# Tuning an antibody against a family I36 peptidase inhibitor

The starting design is an antibody Fv that rests both its heavy and light chain loops on the target, an actinomycete protein of peptidase inhibitor family I36 (possibly a single domain of it). Every structure and binding verdict here comes from computation, with no experiment behind it.

Target: MTSRILRVAATAGAAVALTAAGGLTATPASAASCYASGGNLYCGNDYNAGVYKFARFSNPSTGNPEGPIDRLHSTHSYFKCWKNGVRHGGGNTVWYYTYGDVSGAWGYVPASQVHTPTGSDPFPGVNIC

Starting design: VH: EVQLQQSGAEIVRSGASVKLSCAASGFISENFRDHWVKQRPEQGLEWIGWINPLLRKTAYAPKFQGKATMTADTSSNTAYLQLSRLTSEDTAVYFCNGITYNPGGYMYTYWGQGTTLTVSS VL: DVLMTQTPLSLPVSLGDQASISCRSSQSLLLNPNINMLEWYLQKPGQSPKLLIYKATNRYSGVPDRFSGSGSGTDFTLKISRVEAEDLGVYYCFQRLHPVQTFGGGTKLEIK

This is the structural model for those sequences.
Amino acid sequence: MTSRILRVAATAGAAVALTAAGGLTATPASAASCYASGGNLYCGNDYNAGVYKFARFSNPSTGNPEGPIDRLHSTHSYFKCWKNGVRHGGGNTVWYYTYGDVSGAWGYVPASQVHTPTGSDPFPGVNIC
Amino acid sequence: EVQLQQSGAEIVRSGASVKLSCAASGFISENFRDHWVKQRPEQGLEWIGWINPLLRKTAYAPKFQGKATMTADTSSNTAYLQLSRLTSEDTAVYFCNGITYNPGGYMYTYWGQGTTLTVSS
Amino acid sequence: DVLMTQTPLSLPVSLGDQASISCRSSQSLLLNPNINMLEWYLQKPGQSPKLLIYKATNRYSGVPDRFSGSGSGTDFTLKISRVEAEDLGVYYCFQRLHPVQTFGGGTKLEIK
């Protein structure tokens, strides 16, 4: 099981989280709170999370493994939409579509590497791709 | 086809700031990045950073944080590199380099002609 | 930062020779087991750099097939099977896998 820190408090990536300014709180060490805006998800993610061309780990026609085409270096990212793909290690089929940090490729990140609260995938208010 | 046109040569006093431009002609996509590269006289290439003008996402080499600021104007398809507190170390040619990938993973790349910056004492 | 070490610094050749340029990175450039984020550029005097090879082995559009890239992980090679006058200049390797992207120090290909 991938270790994910889900702590709800203002974070360094939460310069946009001015809404938490009702009192000064210590920024948690984990990613900022997730929120949906305009049908998009803004949420923390694992450093070096794999971005895949298709929401899967292997070619279903050949059985050949498929590796990521990009990676996330930022740990708080913008995800444009979600879709169902292959079940991943997070135990659901939800994948989020985003812009990769290595080469700028658009692709899918398994929800297991996105810091959505437990049981909240697909995140409410996020568009289906 | 994308073409990149950079602003003309600059001679600027030490301690001042300068803003260099890189105008793209043609369509730029959501994955397009404009990279900036520095080359001091008779020296190698140094990567400054990249900007995605449509998403306003950036990355900088640590050496250039606080020195360089990348911005873009999407209405004119122009990227900018601002350099502050100029010293003789900033005398160089500055290139912009536009990069995108198609869905098949093929790379497309475009170089501006370079802008020569001379920092005078 | 990922250090990119090129050898040799200068490579004198005769036209028609084979040429081989090495690039070693201080960290792996594998995006995944099959893809290395390593590029080769040529810069001629007074010109912008030109992309030759991307993802370690892919020739860029319009690059002659006498150029080939090989290697994986940390060790990479650019080969020119028959050097022509238009190939003279400074060659740079470049990595873009890691967040701070870095060039090698350059290799000057010149007539002996």

Binder residues carry H: or L: for the heavy or light chain, and target residues have no prefix. Numbering is sequential along each chain rather than following an antibody scheme.

The heavy chain gathers around the target's Tyr99 and the loop that follows it. H:Asn31, H:Arg33, H:Trp50, H:Asn52, H:Leu55 and H:Lys57 all meet that tyrosine, and H:Lys57 also forms a salt bridge with Asp101. The light chain lays CDR-L1 along Gly67 to Arg71 and sets CDR-L3 against His73. Each trial mutates the working design, the best so far, and is judged against it.

## Trial 1: H:Y101F + L:L97M

H:Tyr101 in CDR-H3 rests on Ser103. L:Leu97 in CDR-L3 packs against Val102, and its backbone hydrogen-bonds to His73. What follows from removing the tyrosine's hydroxyl and trading leucine for methionine?

Prediction: By the model, the variant is more likely to bind, and it becomes the working design. Both positions keep their partners as the pose shifts. Flexible methionine may settle better against Val102, but the contacts do not explain the gain or single out either mutation.

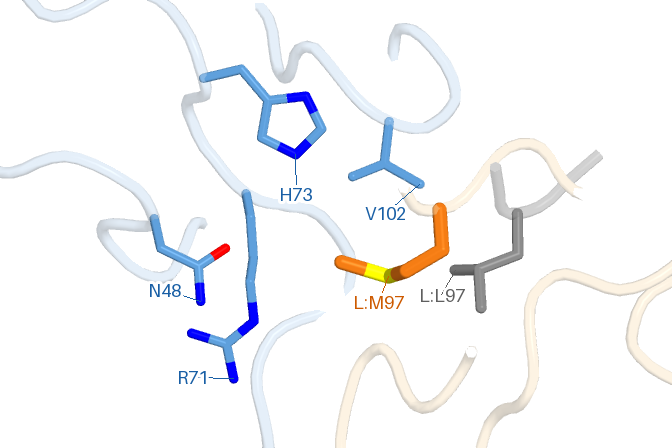
L:L97M near Asn48, Arg71, His73 and Val102, with the old side chain gray, the new one orange and target residues blue. The close-ups each come from a single predicted structure, whose polar contacts are dashed; only those that persist from model to model count as bonds in the text.

## Trial 2: H:F32Y + L:L31V

H:Phe32 in CDR-H1 only grazes Tyr99. L:Leu31 in CDR-L1 lies against Ile69, Asp70 and Arg71, with a backbone hydrogen bond to the arginine. How do an added hydroxyl and a shorter side chain fare?

Prediction: The model finds this pair far less likely to bind and cannot place the antibody with confidence. Valine may fall short of the surface that leucine covers, though the heavy chain mutation could also be responsible.

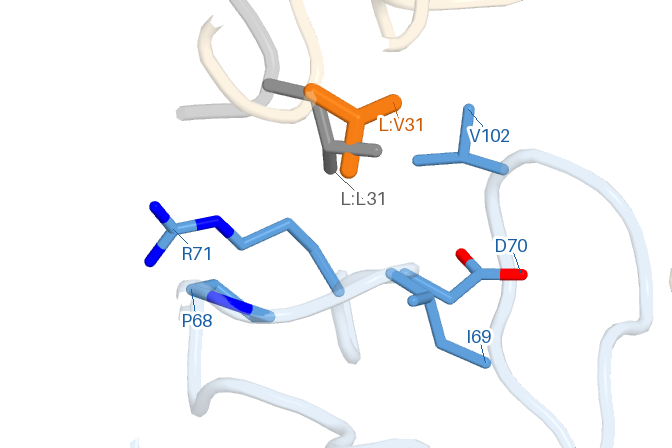
L:L31V beside Pro68, Ile69, Asp70, Arg71 and Val102.

## Trial 3: H:L55H

H:Leu55 in CDR-H2 sits against the rings of Tyr99 and Trp106. Does a polar ring suit this aromatic patch?

Prediction: Histidine leaves the design less likely to bind, by the model. It contacts Tyr78 and Tyr99 and hydrogen-bonds to the latter, but the pose moves and H:Arg33 loses Tyr99 and the Gly100 backbone. The new hydrogen bond may not repay the loss of leucine's nonpolar fit.

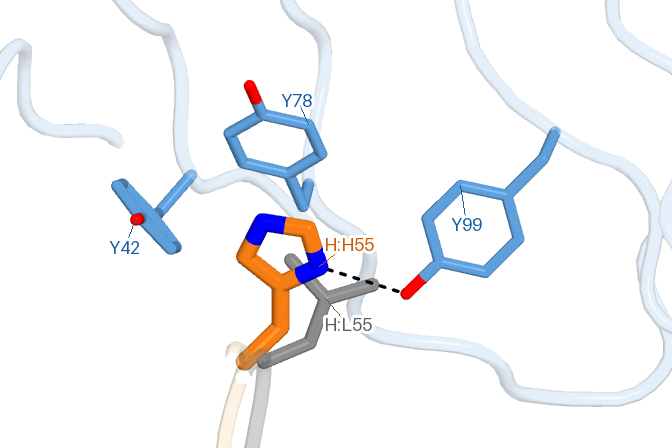
H:L55H with Tyr42, Tyr78 and Tyr99.

## Trial 4: H:R56Y + H:T58I

Neither H:Arg56 nor H:Thr58 in CDR-H2 has a steady target contact at this stage. What happens when both become more hydrophobic?

Prediction: The modelled variant is much less likely to bind. H:Tyr56 reaches Tyr42, while H:Ile58 finds no lasting partner. In the shifted pose, H:Asn52 stops packing on Tyr99 and H:Lys57 loses its hydrogen bond to Ser74, so the pair may disturb the loop that presents these neighbors.

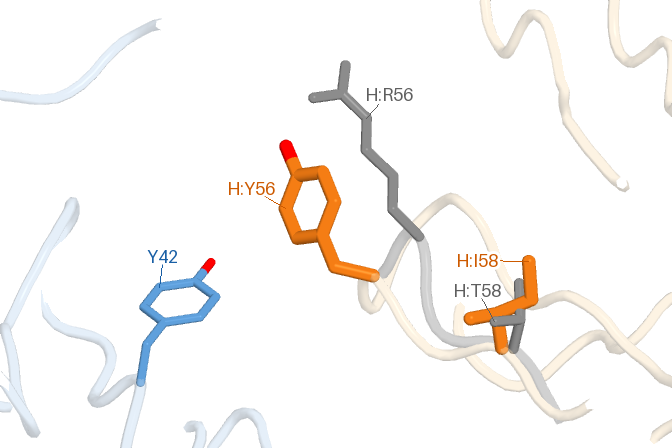
H:R56Y + H:T58I with the target's Tyr42.

## Trial 5: H:P103R

H:Pro103 in CDR-H3 makes only glancing contact with Lys53. What does a long, positively charged side chain do here?

Prediction: The design is about as likely to bind as before, by the model, and the mutation is not kept. H:Arg103 lies against Lys53 and hydrogen-bonds to it through its own backbone. Repulsion between like charges may offset the added contact.

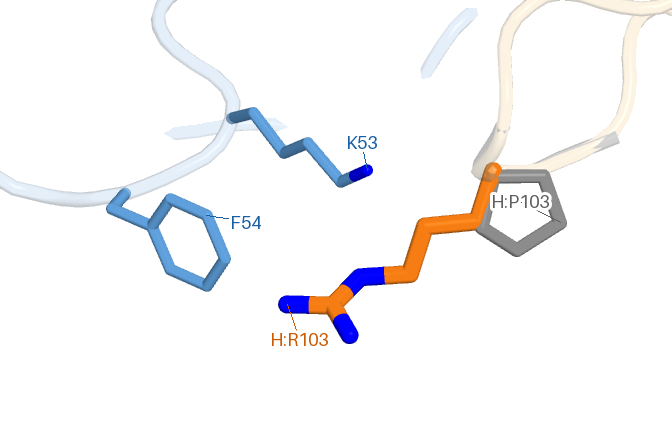
H:P103R near Lys53 and Phe54.

## Trial 6: H:R33F + L:L31W

H:Arg33 in CDR-H1 contacts Tyr99 and Asp101, hydrogen-bonding to the tyrosine and to the backbone from Gly100 to Val102. L:Leu31 still covers Ile69 to Arg71. How do aromatic rings serve at these positions?

Prediction: The variant is far less likely to bind, according to the model, and no reliable pose emerges. Phenylalanine cannot donate arginine's hydrogen bonds, and tryptophan may crowd the light chain's site. Either could account for the drop.

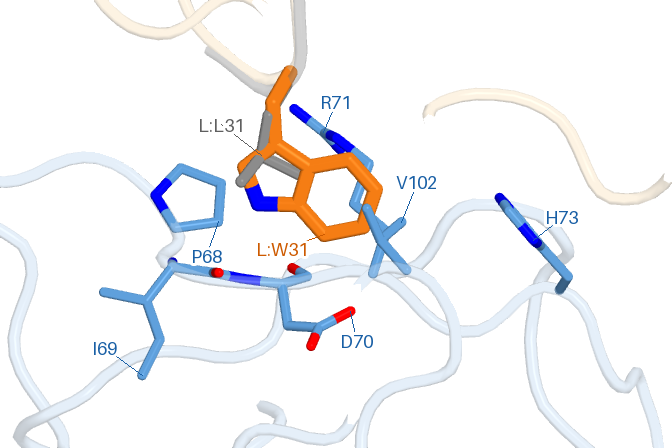
L:L31W with Pro68, Ile69, Asp70, Arg71, His73 and Val102.

## Trial 7: L:M97N

L:Met97 packs against Val102 and makes a backbone hydrogen bond to His73. How does a short polar amide compare?

Prediction: With asparagine, the model rates the design much less likely to bind. L:Asn97 scarcely reaches either partner, and the pose shifts, with H:Arg33 gaining a salt bridge to Asp101 but leaving Tyr99. Since leucine and methionine both hold the original contacts, this position probably needs a nonpolar side chain against Val102.

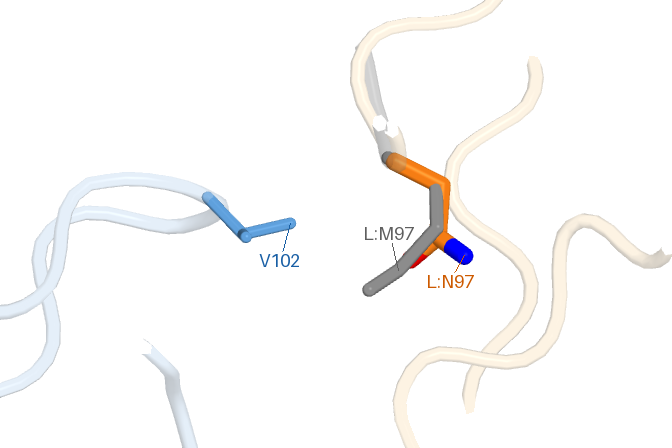
L:M97N next to Val102.

## Trial 8: L:N32Y

L:Asn32 in CDR-L1 touches Pro68 and hydrogen-bonds to its backbone. What comes of exchanging the amide for a large ring?

Prediction: Tyrosine makes the design more likely to bind, by the model, and is carried forward. It stretches along Glu66, Gly67, Pro68 and Ile69. Glycine and proline offer an exposed surface that plausibly suits a flat ring.

The heavy chain resettles too. H:Trp50 meets Asp101, H:Leu55 meets Tyr78 and H:Arg56 meets Tyr42, while H:Arg33 releases Tyr99 and Gly100. Part of the gain may lie in this rearrangement.

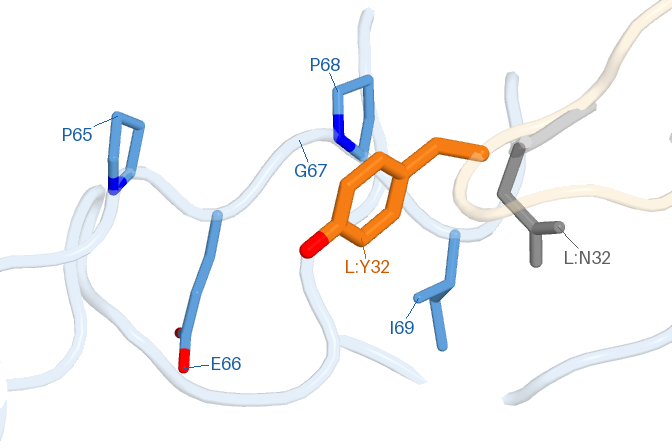
L:N32Y along Pro65, Glu66, Gly67, Pro68 and Ile69.

## Trial 9: H:K57S + L:L31H

H:Lys57 in CDR-H2 now lies along Ser74 and Ser77, hydrogen-bonds to the Tyr99 backbone and pairs with Asp101. L:Leu31 touches Ile69, Asp70 and Val102. What is the effect of serine and histidine in their places?

Prediction: The model gives no dependable pose and judges the variant far less likely to bind. Serine cannot form the salt bridge, and histidine brings polarity to a largely nonpolar contact. Their separate costs are unknown.

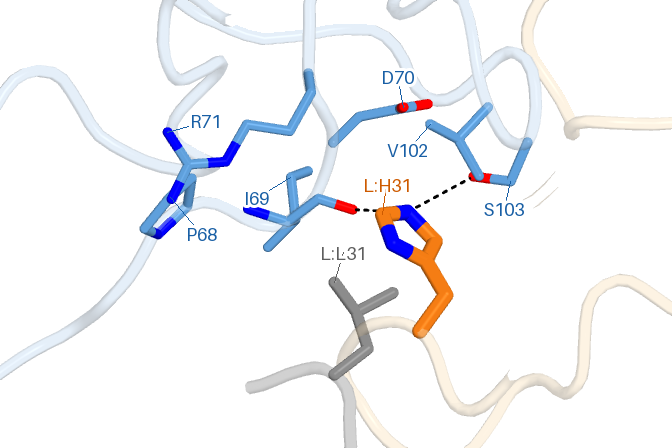
L:L31H among Pro68, Ile69, Asp70, Arg71, Val102 and Ser103.

## Trial 10: L:P99V

L:Pro99 in CDR-L3 nestles against Tyr47, Asn48 and His73. Is valine, similar in size and also nonpolar, an equivalent?

Prediction: By the model, the valine variant is much less likely to bind, and its placement is uncertain. Proline restrains the backbone and packs neatly against aromatic rings, so shape may matter here more than hydrophobicity alone.

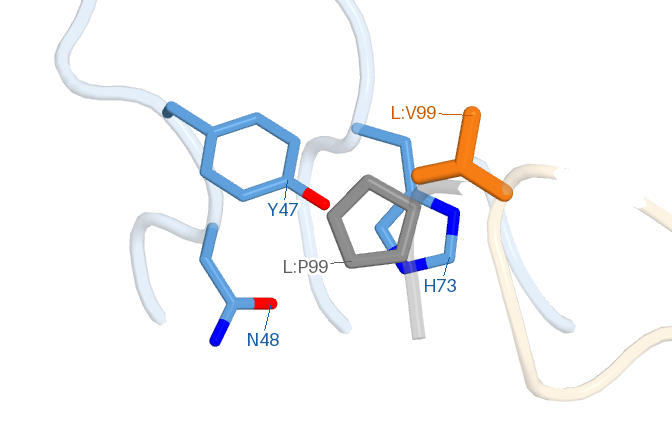
L:P99V facing Tyr47, Asn48 and His73.

## Trial 11: L:Y32N + L:P99K

L:Tyr32 spans Glu66 to Ile69, and L:Pro99 meets Tyr47, Asn48 and His73. What happens when the first returns to asparagine and the second becomes lysine?

Prediction: This combination is less likely to bind, by the model. L:Asn32 recovers its hydrogen bond to the Pro68 backbone, and L:Lys99 touches only His73. The heavy chain partly reverts, with H:Arg33 back on Tyr99. Giving up the tyrosine's gain could explain the decline, so lysine's own effect is unclear.

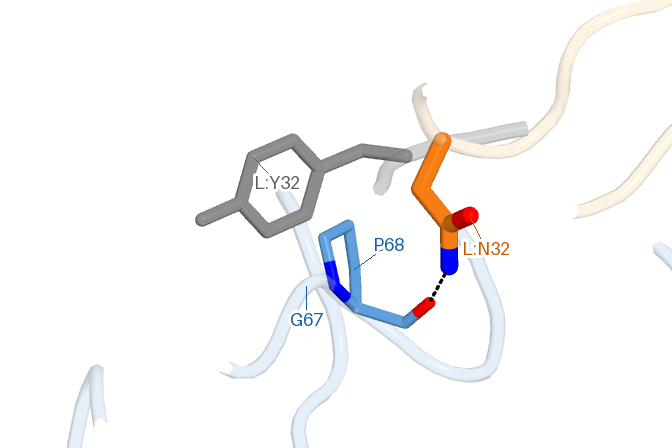
L:Y32N beside Gly67 and Pro68.

## Trial 12: L:Y32L

L:Tyr32 lays its ring along Glu66 to Ile69. How does an aliphatic side chain do on this surface?

Prediction: Leucine makes the design far less likely to bind in the model, which settles on no clear pose. It offers neither tyrosine's flat face nor asparagine's hydrogen bond, which may explain why both of those sit on this loop more convincingly.

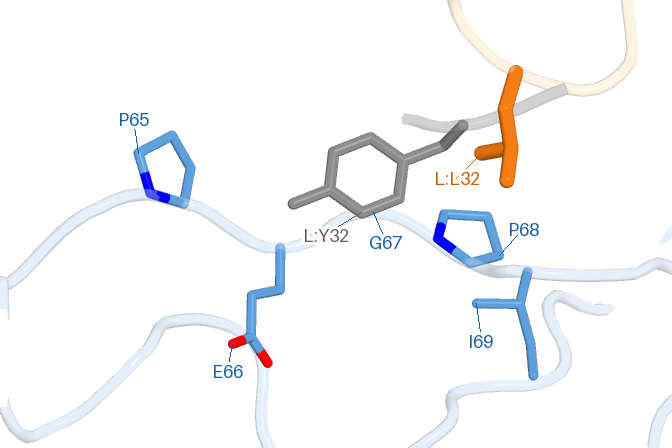
L:Y32L with Pro65, Glu66, Gly67, Pro68 and Ile69.

## Trial 13: H:R33L

H:Arg33 now contacts only Asp101, packing against it and hydrogen-bonding to its backbone. What does leucine bring to this spot?

Prediction: The variant is much less likely to bind, by the model, and lacks a trustworthy pose. This mutation stands alone, so it shows that H:Arg33 matters even with fewer partners. The acidic loop probably favors a positive hydrogen-bond donor, which neither leucine nor phenylalanine provides.

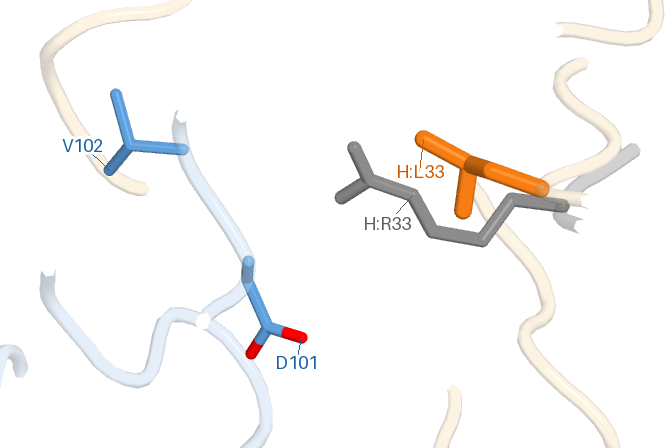
H:R33L near Asp101 and Val102.

## Trial 14: H:L55I + H:T58S

H:Leu55 rests on Tyr78 and Tyr99, while H:Thr58 just brushes Ser74. How do two conservative swaps in CDR-H2 play out?

Prediction: The model considers the pair less likely to bind. Both positions keep their partners, but the pose shifts. H:Arg33 gains a salt bridge to Asp101, while H:Arg56 leaves Tyr42 and H:Lys57 loses the Tyr99 backbone. Isoleucine's different branching may reseat the loop, though serine could contribute.

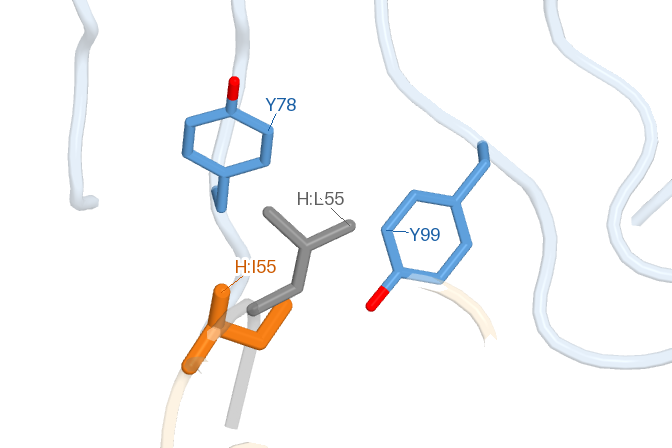
H:L55I against Tyr78 and Tyr99.

## Trial 15: H:K57W

H:Lys57 reaches past Ser74 and Ser77 to the Tyr99 backbone and the charge of Asp101. With target tyrosines nearby, how does tryptophan fare?

Prediction: By the model, it leaves the design far less likely to bind, with no convincing pose. Like serine earlier, tryptophan cannot form the salt bridge, and its bulk may not fit where the slender lysine does.

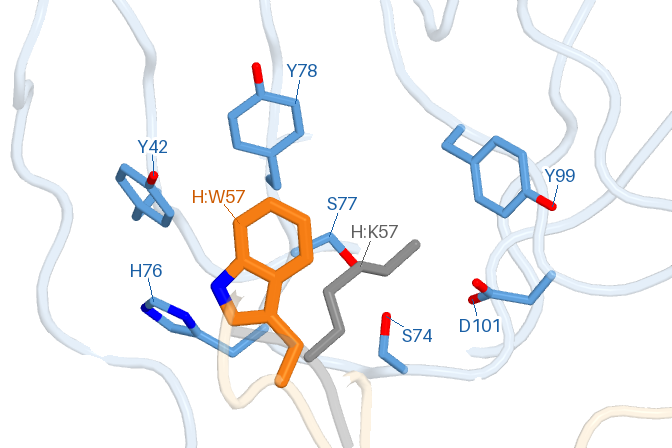
H:K57W amid Tyr42, Ser74, His76, Ser77, Tyr78, Tyr99 and Asp101.

## Trial 16: H:N31T + H:L54A

H:Asn31 in CDR-H1 leans on Tyr99, and H:Leu54 in CDR-H2 has no persistent target contact. What results from threonine at the first position and alanine at the second?

Prediction: Together they make the design more likely to bind, by the model, and both join the working design. H:Thr31 still packs on Tyr99, and H:Ala54 stays clear of the target. Threonine's methyl group may suit the ring, or alanine may ease the loop's fit, but the contacts do not reveal the cause.

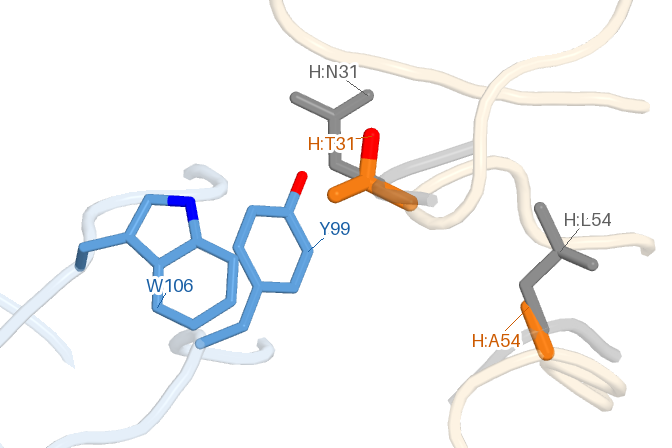
H:N31T + H:L54A with Tyr99 and Trp106.

## Trial 17: H:F101K + L:P99I

H:Phe101 covers Ser103 and Gly104, and L:Pro99 sits against Tyr47, Asn48 and His73. What do lysine and isoleucine do in their stead?

Prediction: The model ranks this variant as much less likely to bind. H:Lys101 hydrogen-bonds to the backbone of Ser103 and Gly104 in place of the ring's packing. L:Ile99 misses Asn48, and L:Leu31 slips off Asp70. Isoleucine branches as valine does and may share its problem, although losing the phenylalanine could matter as much.

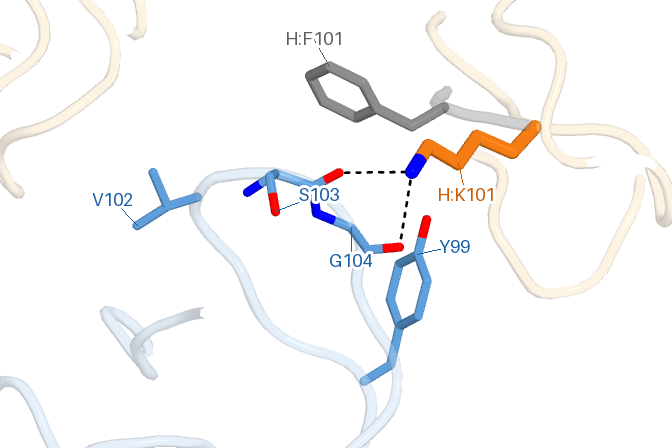
H:F101K near Tyr99, Val102, Ser103 and Gly104.

## The final design

The best design comes from trial 16 and carries H:N31T + H:L54A + H:Y101F + L:N32Y + L:L97M. By the model, it is far more likely to bind than the start, and its interface is confidently predicted.

Final design: VH: EVQLQQSGAEIVRSGASVKLSCAASGFISETFRDHWVKQRPEQGLEWIGWINPALRKTAYAPKFQGKATMTADTSSNTAYLQLSRLTSEDTAVYFCNGITFNPGGYMYTYWGQGTTLTVSS VL: DVLMTQTPLSLPVSLGDQASISCRSSQSLLLYPNINMLEWYLQKPGQSPKLLIYKATNRYSGVPDRFSGSGSGTDFTLKISRVEAEDLGVYYCFQRMHPVQTFGGGTKLEIK

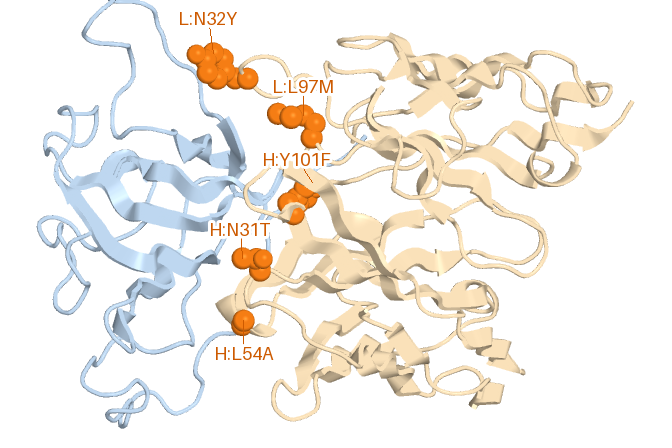
The final complex, with the target pale blue, the binder pale orange and side chains that differ from the start as orange spheres.

## What this target wants from a binder

The predictions favor positive, hydrogen-bonding side chains around Asp101, supplied by H:Arg33 and H:Lys57. They also favor a flat ring on the Glu66 to Ile69 stretch, from L:Tyr32, and a nonpolar residue near His73 and Val102, such as L:Met97. L:Pro99 is the preferred fit against Tyr47, Asn48 and His73, as is H:Leu55 against Tyr78 and Tyr99.

Evidence is less direct for L:Leu31 on Ile69 and Val102, H:Phe101 on Ser103 and Gly104, H:Thr31 on Tyr99, and H:Arg56 on Tyr35 and Tyr42, since none of these positions is mutated alone.

The model disfavors hydrophobic replacements for H:Arg33 or H:Lys57, a short polar residue in place of L:Met97, leucine in place of L:Tyr32, and valine in place of L:Pro99. Extra hydrogen bonds do not guarantee a predicted gain, so each mutation is best judged by how the whole interface settles around it.